User: The surface this minibinder covers on a Bacillales aminoglycoside adenylyltransferase spans helices, strands and loops, mixing nonpolar and charged side chains.

Target: MLIQDEVLYLRPVTPRDAEAIHASVTEPEIRYLTGTHSLFTVEQVRQHIVTCEDDDSRIDFAVCLREDDTMIGEGGIVEIDVANQLAYFRIAMLGMKNTGKGYGTRAVLLAVRYVFDVLKLNRLQLEVYSHNPHAKRSYEKVGFQVEGILREKLLWDGVYSDEIVMSILRKDYEKKGTAQ

Starting binder: MSLREILSRMDPRDQEAFLHYFRLFLRKRGGNGDVDVDDWDGADPRQRRLLKEMVEYFKVARALDRRNI

A model of the two together, with the target as the first chain:
Amino acid sequence: MLIQDEVLYLRPVTPRDAEAIHASVTEPEIRYLTGTHSLFTVEQVRQHIVTCEDDDSRIDFAVCLREDDTMIGEGGIVEIDVANQLAYFRIAMLGMKNTGKGYGTRAVLLAVRYVFDVLKLNRLQLEVYSHNPHAKRSYEKVGFQVEGILREKLLWDGVYSDEIVMSILRKDYEKKGTAQ
Amino acid sequence: MSLREILSRMDPRDQEAFLHYFRLFLRKRGGNGDVDVDDWDGADPRQRRLLKEMVEYFKVARALDRRNI
Repeated sequence: MLIQDEVLYLRPVTPRDAEAIHASVTEPEIRYLTGTHSLFTVEQVRQHIVTCEDDDSRIDFAVCLREDDTMIGEGGIVEIDVANQLAYFRIAMLGMKNTGKGYGTRAVLLAVRYVFDVLKLNRLQLEVYSHNPHAKRSYEKVGFQVEGILREKLLWDGVYSDEIVMSILRKDYEKKGTAQ
Repeated sequence: MSLREILSRMDPRDQEAFLHYFRLFLRKRGGNGDVDVDDWDGADPRQRRLLKEMVEYFKVARALDRRNI
């Protein structure tokens, strides 16, 4: 167990999570929101999980309900750069059924707390597509700020979307989280 | 298809990620994971197969690592 609040906890991803992750990345709505054109097999997902288990430059986690241990999301603190005290962040809910319930914002906050309080980094960065304004609002609620826009980075069914670069700094986290 | 040619088509962040995964990939196959870019010139059929396998793995890894919702 990595970190928790009263509703959720984060635990390391394991190879047995591959089926649930694969099921989510094959849902058309999930693929659209994440800009995922690639198709994957379960074994490709499992191979990536196994490869990453020995990688100390990343922490991959499952988002679980404390109530019944249901896995409702997955994410990662990736490309951890100790020299520059930064990392990149990704997170996705498992299927549309787990969205719109406030779990995403809670999970992002838990990961941000882990990054600053446990890993003691200075900066966490993410990218989100402009056609996913709900996720952008969730990141803003946690304290992420827009740093730039890569115009028309994604083409999906004939429609262009921008890639929005967002980050949160330790000083922003400490200001907002004076009460921890 | 040499390692240098593969890397030359990537931006710096992807180059670093590719080499990082390549080292992990080789370690899991019983090596020590050391990579000298010039040793992977693609002259040997075994090298070419491994480089192709790594390129295919990296496409999957990058796509999985860039998902946010």

How does the binder sit there?

Model: Its second and third helices and its tail lie against the target. Every structure and outcome here is computed, not measured.

User: What's the predicted binding outcome of R13K?

Model: No meaningful shift, so the start remains the running best. Arg13 forms salt bridges with target Glu79 and Glu127 and rests on Tyr88, while lysine only grazes Glu79. Keeping the positive charge may be enough.

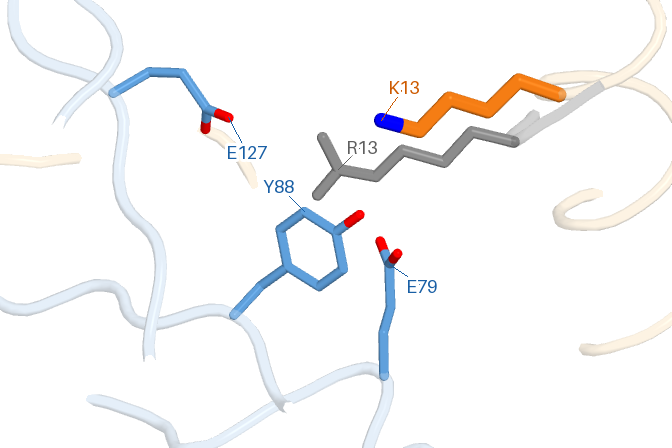
R13K beside Glu79, Tyr88 and Glu127, with the old side chain gray, the new orange and target residues blue. Each close-up shows one of several predicted models, with close polar atoms joined by dashes; the text counts only contacts that most of the models share.

User: Is I69R expected to bind less well than the running best?

Model: No, comparable binding is expected, and Ile69 stays. Isoleucine touches target Ile30, Leu33, Thr34 and Ala92 and pairs backbones with Ile91. Arginine instead bridges to target Glu79 and Glu127, while binder Asn68 loses two hydrogen bonds. Gains and losses may cancel.

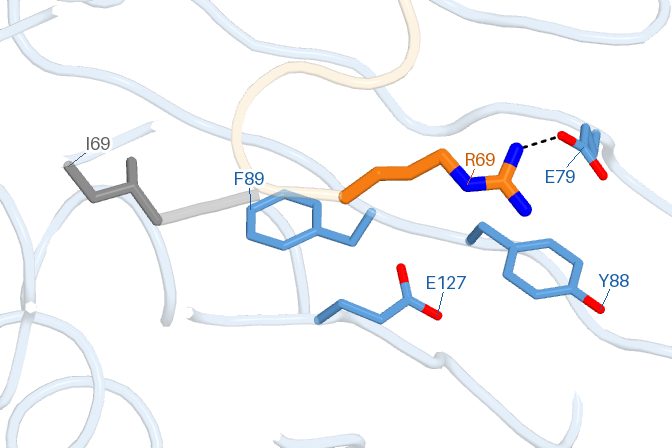
I69R near target Glu79 and Glu127, with the old binder overlaid on the new pose.

User: Does H20K/L24F reduce binding?

Model: Yes, predicted binding falls. Lys20 keeps histidine's hydrogen bond to target Ser57 and forms a salt bridge with Asp55, but no longer packs against it. Phe24 also leaves target Asp55, for Asp54. Neither mutation can be blamed alone.

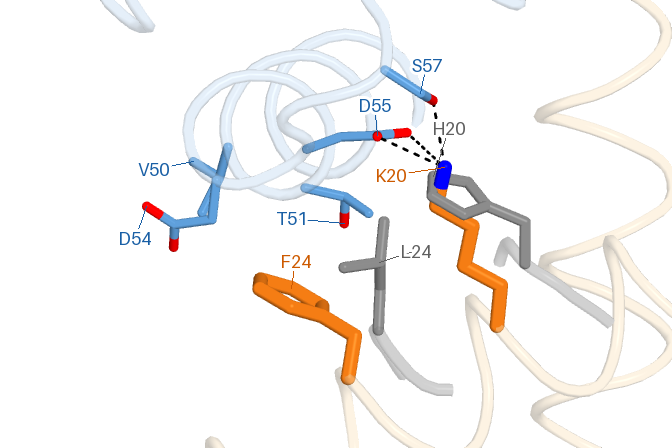
H20K/L24F near target Thr51, Asp54, Asp55 and Ser57.

User: Should I expect L24R to leave binding intact, or change it?

Model: Expect a change for the better, and L24R joins the running best. Leucine simply lies against target Thr51 and Asp55. Arginine hydrogen-bonds to the Thr51 backbone and forms salt bridges with Asp54 and Asp55, so its charge likely suits this acidic patch.

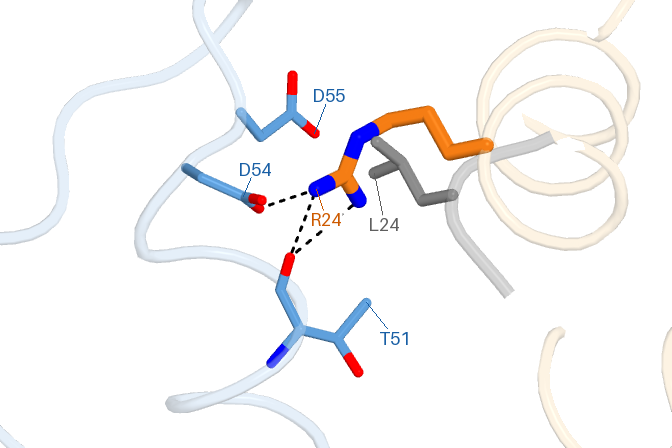
L24R near target Thr51, Asp54 and Asp55.

User: What's the outcome of L64W?

Model: A large predicted reduction. Leu64 nestles against target Phe40, Val45 and His48. Tryptophan also reaches Ile21, Val25 and Arg90, but binder Tyr21 and Asp65 lose their contacts with target His48. The extra bulk probably disturbs its neighbours.

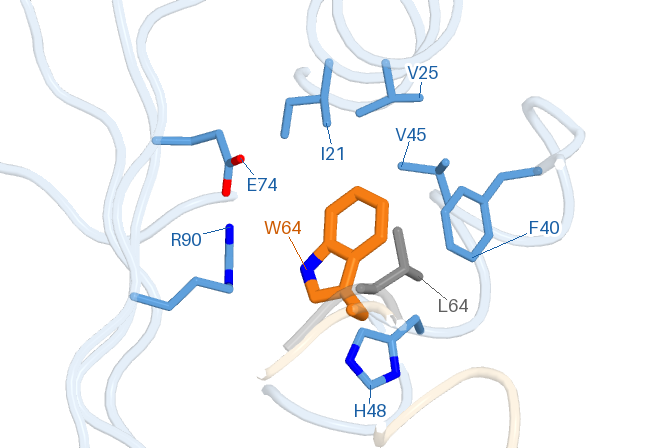
L64W among target Ile21, Val25, Phe40, Val45 and His48.

User: Would L64F/D65E be expected to bind less well than the running best?

Model: Yes, it is predicted to bind far less well. Phe64 loses target Phe40 and the backbone hydrogen bond to Arg90. Glu65 keeps the salt bridge to target Arg58, but loses the His48 hydrogen bond and approaches negatively charged Glu79. Either mutation could be responsible.

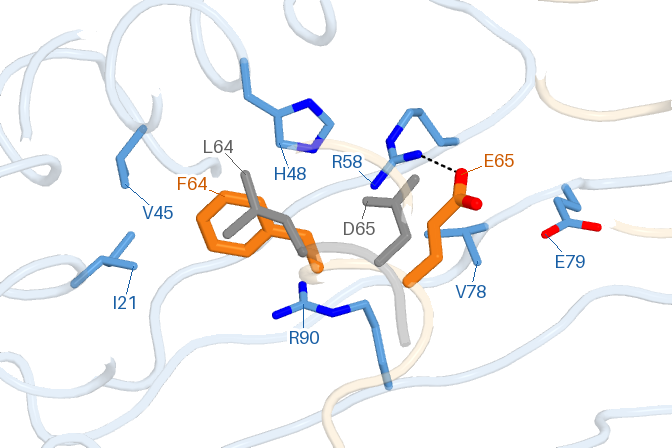
L64F/D65E near target His48, Arg58, Glu79 and Arg90.

User: Does H20Y/L64M reduce binding?

Model: Yes, sharply, in the prediction. Tyr20 loses the hydrogen bond to target Ser57, while Met64 keeps leucine's partners. Binder Tyr21 and Tyr57 each lose an interaction with target His48, and Arg24 loses its bridge to target Asp55. These scattered losses may add up.

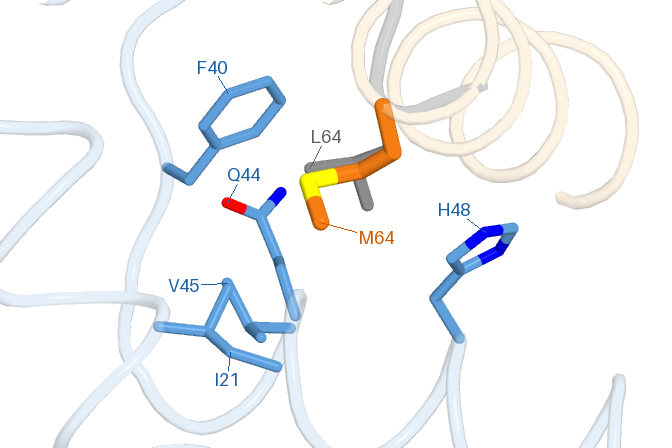
L64M near target Phe40, Val45 and His48.

User: Should I expect A17P to change binding?

Model: Yes, expect it to worsen. Ala17 has no steady target contact, and proline only brushes target Glu79. The contacts offer no clear explanation, but proline lacks a backbone hydrogen-bond donor and may distort the second helix.

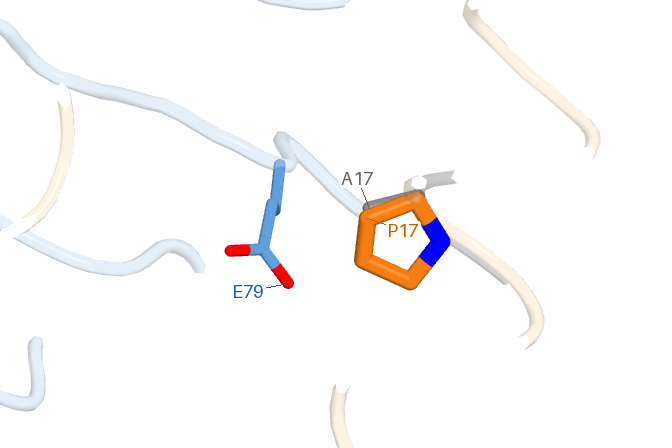
A17P near target Glu79.

User: What's the binding outcome of E16K/I69A?

Model: A predicted improvement, so both mutations join L24R in the running best. Glu16 has no steady partner, whereas lysine forms a salt bridge with target Asp81. Ala69 gives up isoleucine's packing but keeps the backbone bond to target Ile91. The new charge pair plausibly helps, though this round doesn't isolate it.

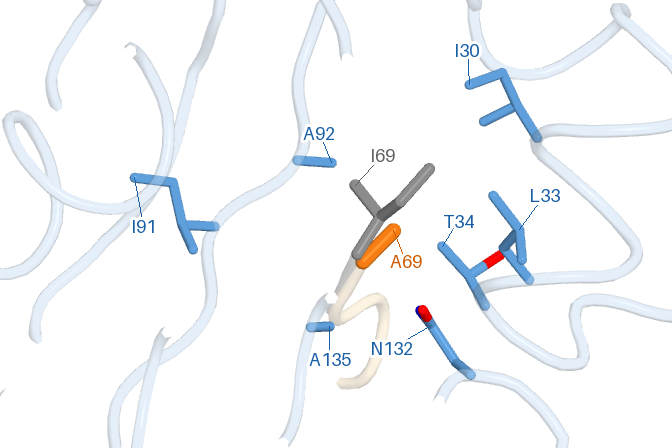
I69A near target Leu33, Thr34, Ile91 and Ala92.

User: Is L64A expected to bind less well than the running best?

Model: Yes, its predicted binding is weaker. Alanine preserves the backbone bond to target Arg90 but loses Phe40, Val45 and His48, probably leaving the space between them underfilled.

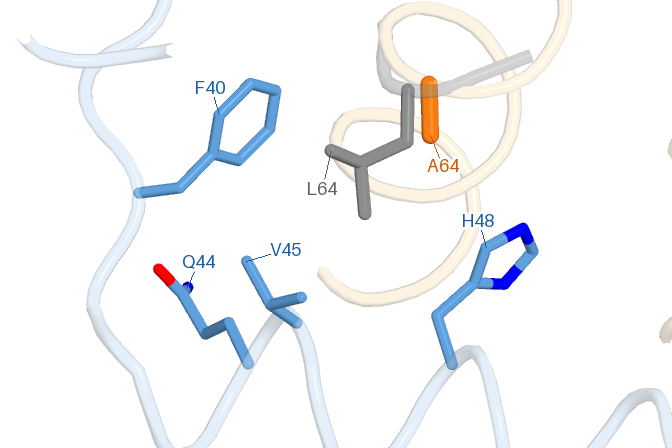
L64A near target Phe40, Val45 and His48.

User: Does R24E/R67M reduce binding?

Model: Yes, a reduction is predicted. Glu24 replaces arginine's salt bridges with a like charge beside target Asp54. Met67 still touches target Val25 and Thr34, but lacks arginine's bridge to Glu74. Both mutations remove charge pairing, so either may contribute.

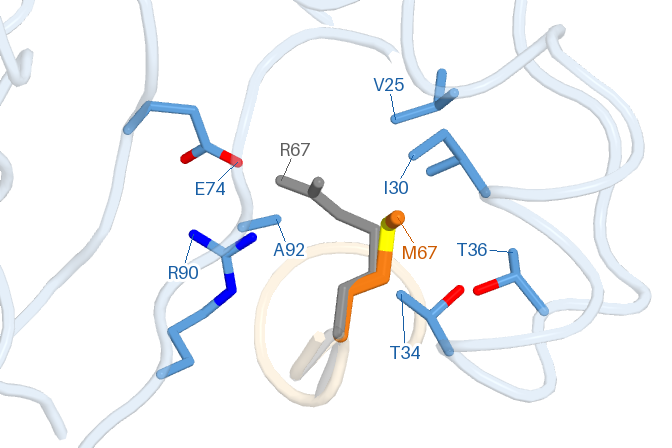
R67M near target Val25, Thr34 and Glu74.

User: Should I expect R67F to leave binding intact?

Model: No, expect it to get far worse. Phenylalanine adds packing against target Ile30, Thr36 and Ala92 but forfeits the Glu74 salt bridge. Extra nonpolar contact apparently cannot replace that pairing.

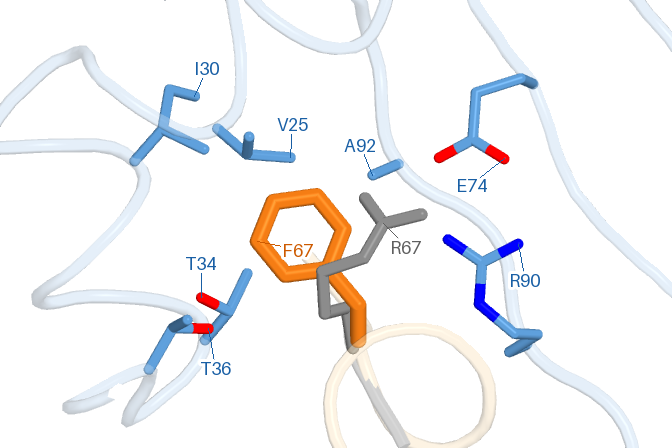
R67F near target Ile30, Thr36, Glu74 and Ala92.

User: What's the outcome of Y21H/R67F?

Model: A large drop in predicted binding. Tyr21 leans on target His48 and hydrogen-bonds to Arg58, whereas histidine hardly reaches Asp55 and Arg58. Phe67 again loses target Glu74. Since R67F alone fares so poorly, histidine's share is unclear.

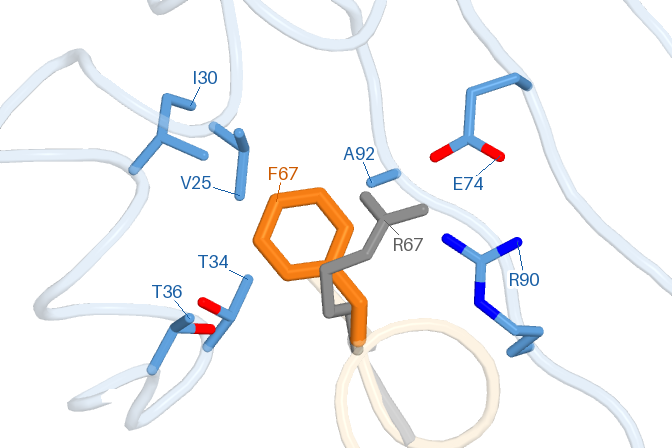
R67F near target Val25, Thr34, Glu74 and Arg90.

User: Would D65A be expected to bind less well than the running best?

Model: Yes, its predicted binding is far weaker. Asp65 hydrogen-bonds to target His48 and pairs with Arg58, while alanine merely skims Arg90. Binder Tyr21, Leu64 and Arg67 also lose some packing, suggesting that aspartate helps organize the surrounding interface.

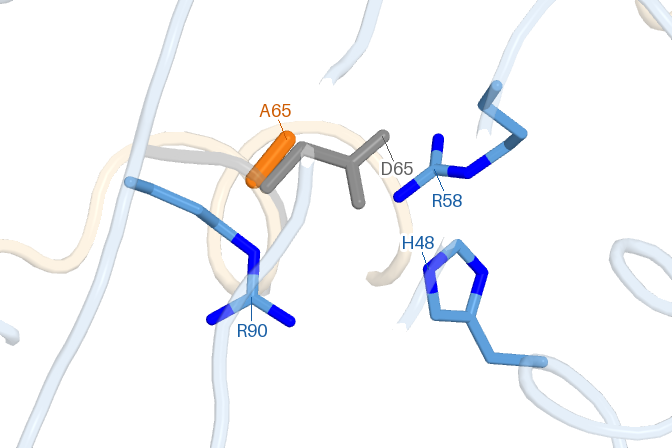
D65A near target His48, Arg58 and Arg90.

User: Does V60M/L64K reduce binding?

Model: Yes, predicted binding drops steeply. Met60 keeps target Phe40 and trades Gln44 for His48. Lys64 gains a bridge to target Glu74, but loses Phe40 and Val45 and sits near positively charged Arg90. Charge may be a poor substitute for leucine's packing, though the two mutations aren't separated.

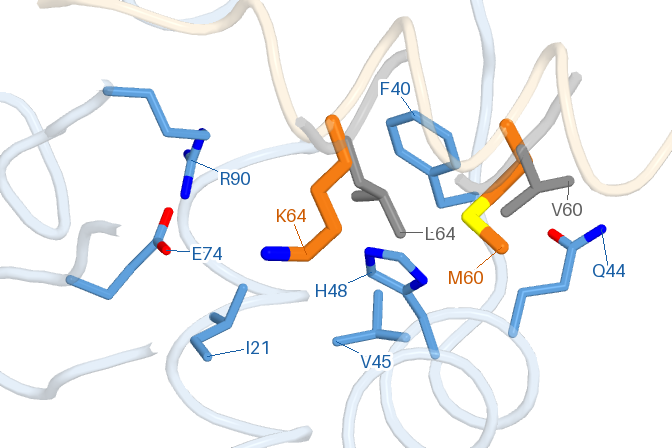
V60M/L64K near target Phe40, His48, Glu74 and Arg90.

User: Should I expect A63Q/R67Q to change binding?

Model: Expect a change for the worse. Gln63 touches target Phe40 as alanine does. Gln67 gains a hydrogen bond to target Thr36, but loses the Glu74 bridge and packing against Val25 and Arg90, which may explain the decline.

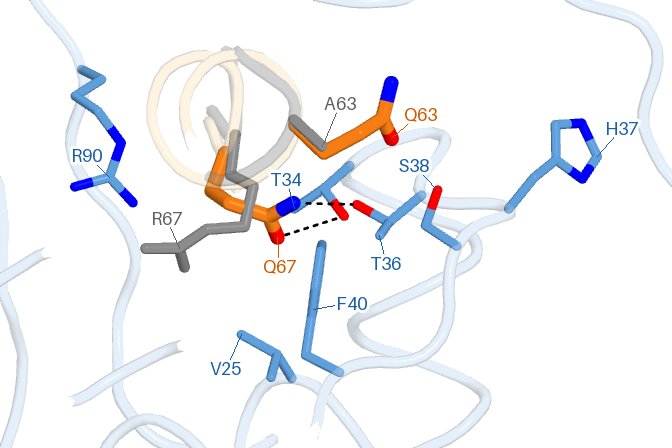
A63Q/R67Q near target Thr34, Thr36, Phe40 and Arg90.

User: What's the binding outcome of R13E?

Model: A large predicted reduction. Glutamate loses arginine's bridges to target Glu79 and Glu127 and its contact with Tyr88, and puts a negative charge beside Glu79. Because lysine is tolerated without those bridges, repulsion is the likelier cause.

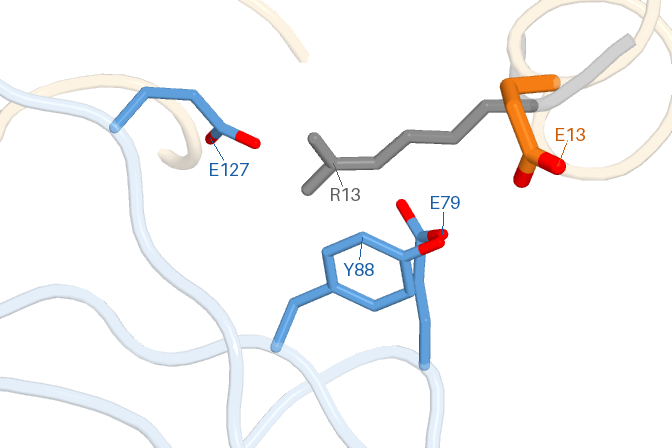
R13E near target Glu79, Tyr88 and Glu127.

User: Is R24L/A69V expected to bind less well?

Model: Yes, it is predicted to bind much less well. Leu24 gives up the bridges to target Asp54 and Asp55 and the hydrogen bond to Thr51. Val69 adds contact with target Thr34 and Ala92, apparently too little to compensate. This fits the earlier gain from L24R alone.

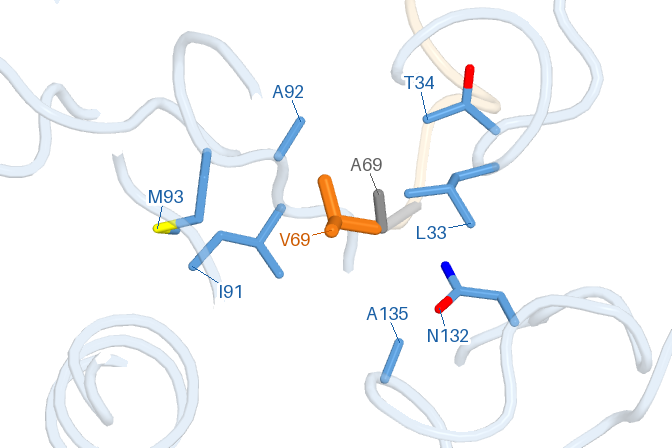
A69V near target Thr34, Ile91 and Ala92.

User: Which design is best overall?

Model: E16K/L24R/I69A, which is predicted to bind far better than the start, with a confidently modelled interface.

Final binder: MSLREILSRMDPRDQKAFLHYFRRFLRKRGGNGDVDVDDWDGADPRQRRLLKEMVEYFKVARALDRRNA

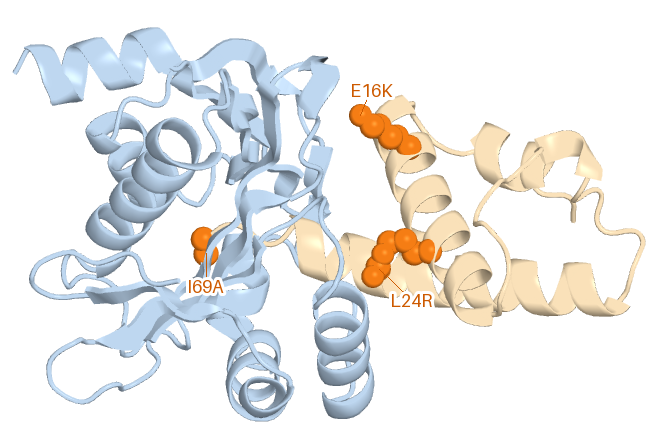
The final complex, with the target pale blue, the binder pale orange and the E16K/L24R/I69A side chains as orange spheres.

User: What does this target want from a binder?

Model: The predictions favor positive side chains facing its acidic patches: binder Arg24 at target Asp54 and Asp55, binder Arg67 at target Glu74, and arginine or lysine at position 13 near target Glu79. Binder Lys16 at target Asp81 probably helps too.

On the third helix, they favor leucine at 64, fitted against target Phe40, Val45 and His48, and aspartate at 65, holding target His48 and Arg58. The tail hydrogen-bonds to the target's strand backbones, and alanine suffices at 69.

They disfavor acids at 13 or 24, proline at 17, uncharged replacements at 65 or 67, and either enlarging or trimming Leu64. Added contacts seem worth little when they displace these interactions.